A histidine on an exposed β-strand sits at the heart of this site, offering a binder both a backbone to pair with and a ring to pack against. It belongs to the target, a zinc finger Ogr/Delta-type domain-containing protein from Moraxellaceae, of which the sequence below may be a single domain.

Target sequence: MASSASAYIRCPHCNERMRTHGHVVFSPLTKQLTAACHNPDCLFSAKVSIEISQQIQPSLQPKPEITAALTR

Starting minibinder, 93 residues: MSVEEAIKRLQSLVKGKFEVTVKKLRGRRGIITVRPKSGRRPFNVSAEQKSDDEVIFYFRAKNGIEVYYDIYAEDDRSYALEALKIIEELHNQ

All structures and binding effects described here come from computational prediction, and none has been measured.

The histidine is His21. In the starting model, the binder's fifth strand lies alongside it, with binder Glu66, Tyr68 and Asp70 forming backbone hydrogen bonds to target Val25, His23 and His21, respectively. The binder's next loop and second helix cover the neighboring surface. Each design is built from and compared with the baseline, the best design so far.

## Design 1: E66K

Binder Glu66 pairs with the backbone of target Val25 and rests against that residue. Introduce E66K and what you get is a predicted decline in binding. The variant cannot be placed reliably on the target, so its contacts are unknown. Lysine can make the same backbone bonds, which suggests that its positive charge is the difficulty, perhaps because the target site already carries Arg19 and Lys47. The starting design remains the baseline.

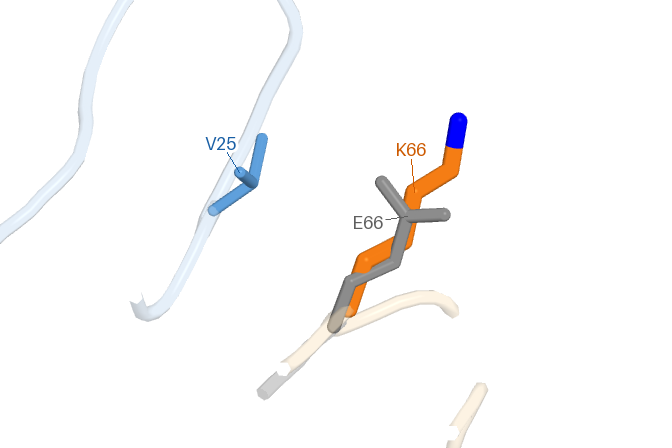
E66K beside target Val25, with the old side chain in gray, the new one in orange and the target in blue. In every panel, a dashed line is a polar contact in that particular model; the description keeps to bonds found in a majority of the models.

## Design 2: E66I and Y72G

These mutations affect both ends of the pairing strand: Glu66, opposite target Val25, and Tyr72, which lies against target Arg19 and His21 and hydrogen-bonds to the Thr20 backbone. Once E66I and Y72G are made, the modelled interaction is severely undermined, and neither is kept. No dependable bound structure emerges. Glycine removes the ring and loosens the strand, making Y72G a plausible culprit, although the two effects cannot be separated.

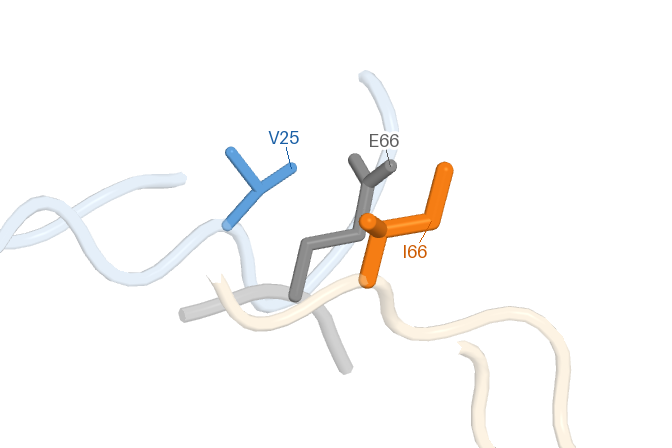
E66I beside target Val25.

## Design 3: Y79L

Tyr79, in the loop before the binder's second helix, spreads across target His21, Thr34, Ala36 and Ser45. In comparison to the baseline, the binder carrying Y79L shows a loss of predicted affinity. Its position on the target is uncertain. Leucine is smaller and lacks a flat face, so it probably leaves bare a patch that this baseline has little else to cover. Tyrosine stays.

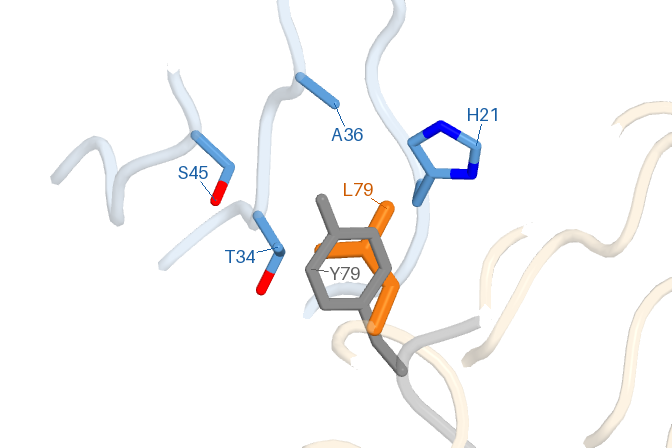
Y79L with target His21, Thr34, Ala36 and Ser45.

## Design 4: E74D

Glu74 sits in the loop after the binder's fifth strand and makes no lasting contact with the target. Introduce E74D and the prediction is an improvement in binding. Asp74 forms a salt bridge with target Arg19, and neighboring binder Asp75 now does so too. The charge is unchanged, so the likely explanation is geometry: a side chain shorter by one methylene may hold its carboxylate where the arginine can meet both acids. E74D joins the baseline.

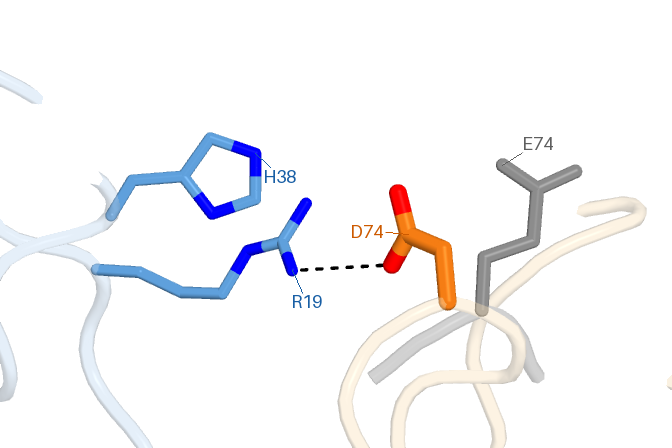
E74D with target Arg19 and His38.

## Design 5: V67M

Val67, on the binder's pairing strand, nestles against target Val24. Once V67M is made, the interaction is predicted to weaken. There is no trustworthy model of the new contacts. Compact, β-branched valine favors strands, and the longer, more flexible methionine may fit this spot less neatly. The baseline keeps valine.

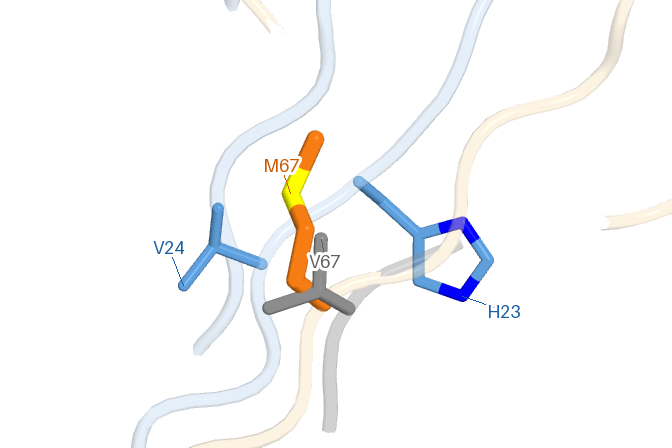
V67M with target His23 and Val24.

## Design 6: A83Y

Ala83, on the binder's second helix, has no consistent contact with the target. Compared with the baseline, the binder carrying A83Y shows a gain in computed affinity. The new ring lies against target Gly22, His23 and Thr34, and the tyrosine hydrogen-bonds to Thr34 and to the backbone of Gly22 and His23.

Glycine has no side chain, so it leaves open space and accessible backbone that tyrosine seems well suited to use. This apparently outweighs the loss of binder Asp75's packing against target His21 and binder Arg77's hydrogen bond to the target Cys37 backbone. A83Y is carried forward with E74D.

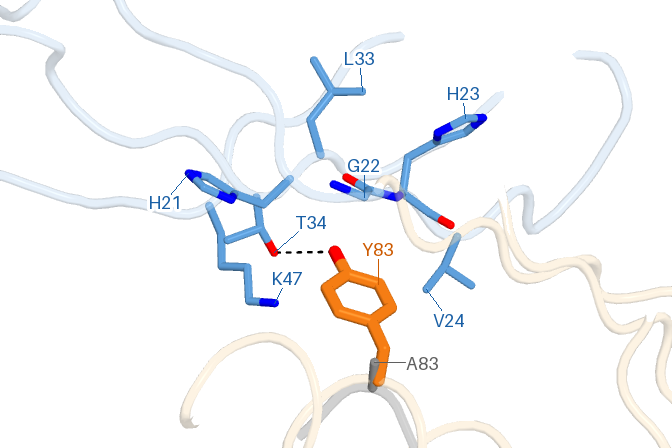
A83Y among target His21, Gly22, His23, Val24, Leu33, Thr34 and Lys47.

## Design 7: Y68F

Binder Tyr68 pairs with the backbone of target His23 and leans on His23 and Val25. Introduce Y68F and what you get is essentially no shift in predicted binding. Phenylalanine keeps these contacts, although binder Glu66 no longer rests against target Val25. The hydroxyl therefore appears dispensable, with the ring and backbone doing the work. The baseline is unchanged.

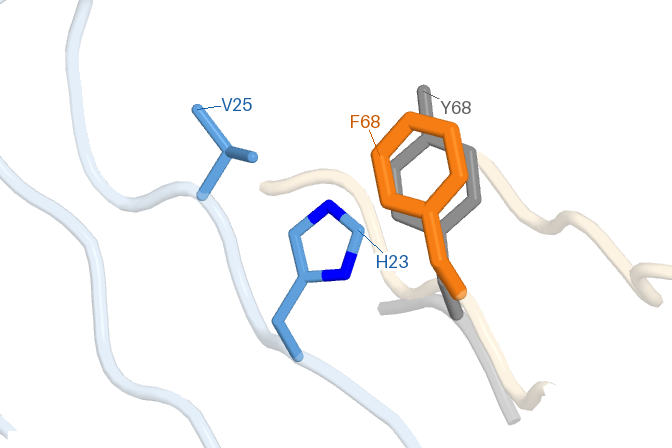
Y68F with target His23 and Val25.

## Design 8: E82R

Glu82, on the binder's second helix, forms a salt bridge with target Lys47. Once E82R is made, the computed interaction is undermined. Arg82 finds a hydrogen bond to target Thr34 but brings its positive charge close to Lys47, and binder Tyr83 loses its bond to the target His23 backbone. Trading attraction for repulsion probably costs more than the new bond returns. Glutamate stays.

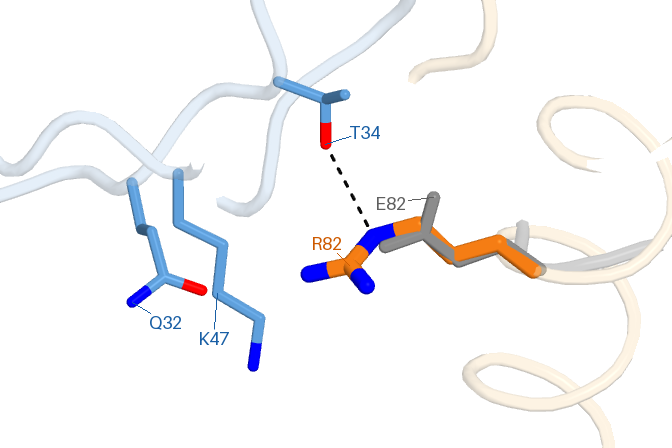
E82R with target Gln32, Thr34 and Lys47.

## Design 9: I65W and E66W

On the binder's pairing strand, Ile65 touches target Phe26, while Glu66 pairs with and touches target Val25. In comparison to the baseline, the binder carrying I65W and E66W shows a large loss of predicted affinity. No convincing bound arrangement is found. Tryptophan may be too bulky beside Phe26, or the adjacent indoles may be hard to accommodate together, but this design alone cannot assign the blame. Both mutations are dropped.

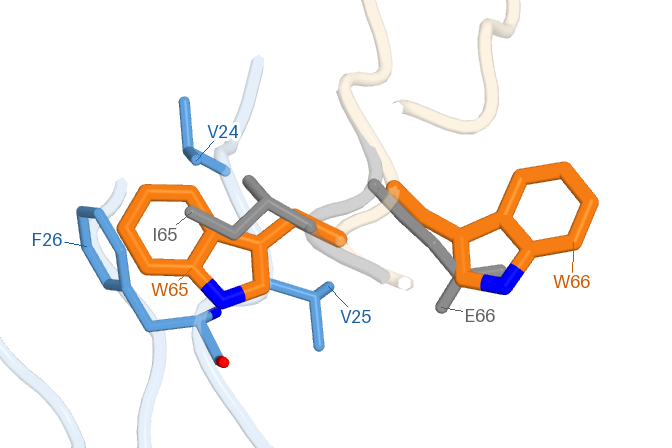
I65W and E66W laid onto the baseline's pose, with target Val24, Val25 and Phe26.

## Design 10: D70E and Y79L

Binder Asp70 pairs with and rests against target His21, and also hydrogen-bonds to the Gly22 backbone. Binder Tyr79 now covers target His21 and Thr34. Introduce D70E with Y79L and predicted binding stays about the same, so neither is adopted.

Glu70 keeps the Gly22 bond, hydrogen-bonds to target Thr20 and His23 and touches Thr20, but gives up His21. Leu79 retains only Thr34. Elsewhere, binder Tyr69 meets target His21, and binder Arg77 regains the target Cys37 backbone. Binder Tyr83 gains a hydrogen bond to target Lys47 while losing its His23 backbone bond and Thr34 packing.

Recall that Y79L alone is unfavorable in design 3. Glu70 may compensate here, or the newer baseline, with Tyr83 nearby, may depend less on Tyr79.

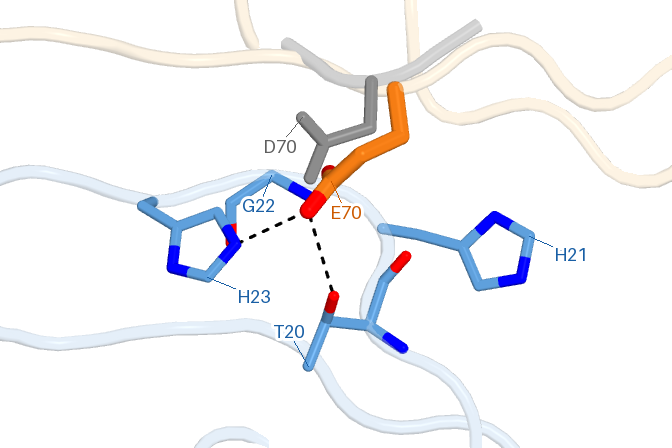
D70E with target Thr20, His21, Gly22 and His23.

## Design 11: E66W

Binder Glu66, the strand partner of target Val25, now becomes tryptophan on its own. Once E66W is made, the modelled interaction is preserved at about the level of the baseline, which stays as it is. Trp66 keeps both the pairing and the packing with Val25, although binder Tyr83 loses its bond to the target His23 backbone. Position 66 seems to tolerate bulk and to need no negative charge. The loss in design 9 therefore points to I65W or to the combination.

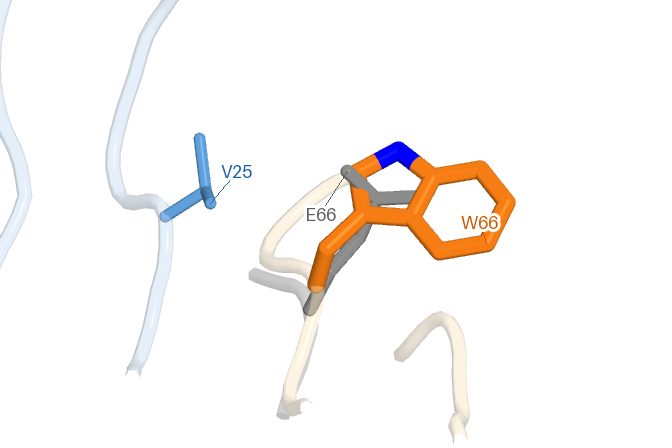
E66W beside target Val25.

## Design 12: Y83R

Binder Tyr83 packs against and hydrogen-bonds with target Gly22, His23 and Thr34. Relative to the baseline, the binder carrying Y83R shows a steep loss of predicted affinity. Its contacts cannot be assigned with confidence. Arginine is long and can donate hydrogen bonds, but it probably cannot reproduce the ring's fit, and its charge may be repelled by target Lys47. Tyrosine is retained.

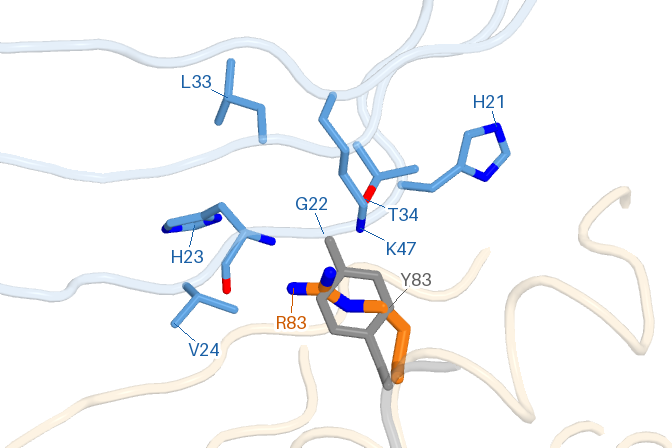
Y83R laid onto the baseline's pose, with target residues including Gly22, His23, Thr34 and Lys47.

## Design 13: Y68R and Y72Q

Both tyrosines belong to the binder's pairing strand, Tyr68 covering target His23 and Val25, and Tyr72 covering target Arg19 and His21. Introduce Y68R and Y72Q and what you get is a sharp decline in predicted binding.

The hydrogen bonds to the target backbone survive, but Arg68 no longer touches Val25 and Gln72 no longer touches His21. Binder Asp70 also loses its His21 packing, and binder Asp75 its Arg19 salt bridge. New hydrogen bonds, from Gln72 to Arg19 and from binder Tyr83 to the target Thr34 backbone, do not make up the difference. Strand pairing seems to need aromatic packing in support, though each mutation's share is unknown. Neither is kept.

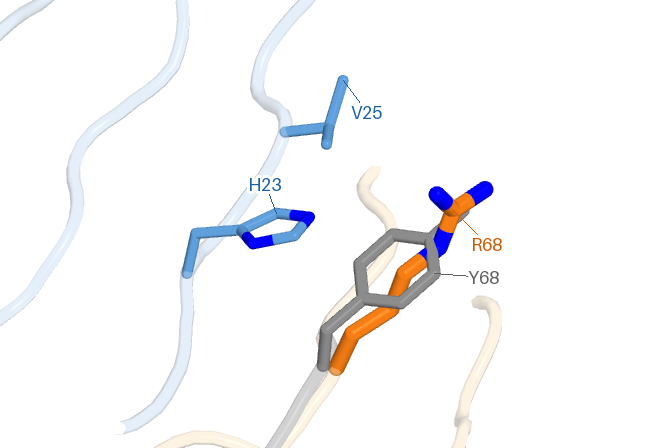
Y68R with target His23 and Val25.

## Design 14: F18Y

Phe18 lies on the binder's first strand, outside the interface. Once F18Y is made, the predicted interaction remains much as in the baseline. Tyr18 makes no persistent contact with the target either, so the added hydroxyl presumably has nothing there to engage. The mutation is not carried forward.

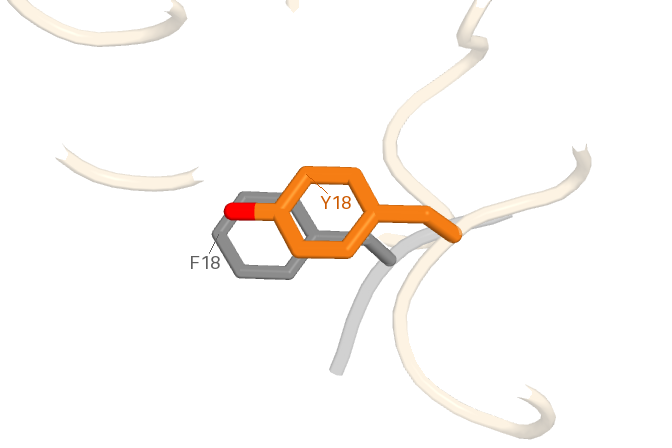
F18Y, with no target residue near enough to be drawn.

## Design 15: D74M and E82L

Asp74 in the binder's loop and Glu82 on its helix form salt bridges with target Arg19 and Lys47, respectively. In comparison to the baseline, the binder carrying D74M and E82L shows a large loss of computed affinity. The complex cannot be modelled reliably. Neither hydrophobic replacement can form a salt bridge, which is the likely cause, although the cost cannot be divided between them. Both acids stay.

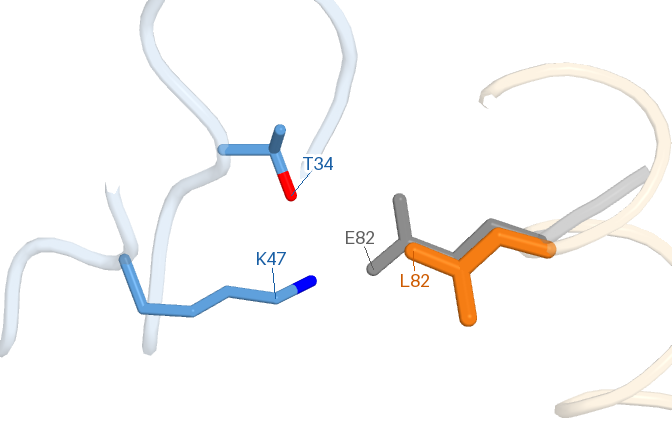
E82L laid onto the baseline's pose, with target Thr34 and Lys47.

## Design 16: E66L and D70N

On the binder's pairing strand, Glu66 contacts target Val25, and Asp70 contacts target His21 and the Gly22 backbone. Introduce E66L and D70N and what you get is an improvement in predicted binding.

Both new residues keep their predecessors' contacts. Binder Tyr69 and Asp75 now rest against target His21, and binder Tyr72 against target Thr20, while binder Tyr83 loses its bond to the target His23 backbone. Leucine may suit the nonpolar Val25 better, and neutral asparagine may let its neighbors settle around His21, but neither can be credited alone. Both join the baseline.

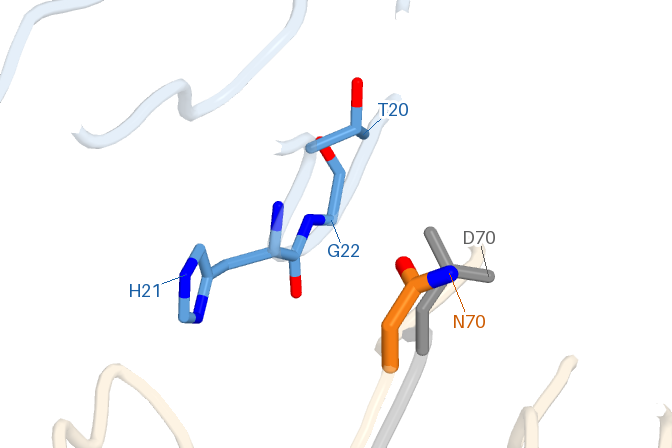
D70N with target Thr20, His21 and Gly22.

## The resulting binder

Design 16 is the best overall. It carries E66L, D70N, E74D and A83Y, has a confidently modelled interface, and is predicted to bind far better than the starting design.

Final sequence: MSVEEAIKRLQSLVKGKFEVTVKKLRGRRGIITVRPKSGRRPFNVSAEQKSDDEVIFYFRAKNGILVYYNIYADDDRSYALEYLKIIEELHNQ

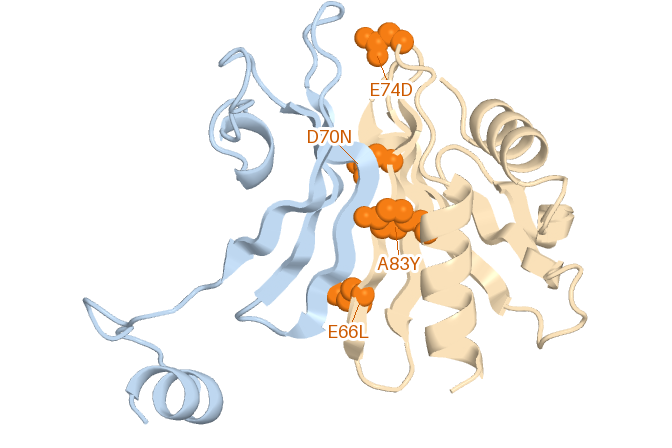
The whole final complex, with the target in pale blue, the binder in pale orange and the side chains that differ from the start as orange spheres.

## What the target wants

The predictions favor a binder strand paired with target His21, His23 and Val25 and supported by well-fitted side chains. That means branched hydrophobic residues at binder positions 65 and 67, against target Phe26 and Val24, and aromatic rings at 68 and 72, with phenylalanine sufficient at 68. Position 66 accepts quite different side chains, and the best combination tried is leucine there with asparagine at 70.

Beyond the strand, the models favor tyrosine at binder position 83, over target Gly22 and Thr34, and tyrosine at 79, though the need for the latter depends on context. They also favor acids facing the target's positive charges: binder Asp74 and Asp75 for Arg19, and binder Glu82 for Lys47.

The predictions argue against positive charge at binder positions 66, 82 and 83, and against methionine at 67. On the less direct evidence of paired mutations, they also disfavor tryptophan at 65, stripping the rings from 68 and 72, and replacing the acids at 74 and 82 with hydrophobic residues.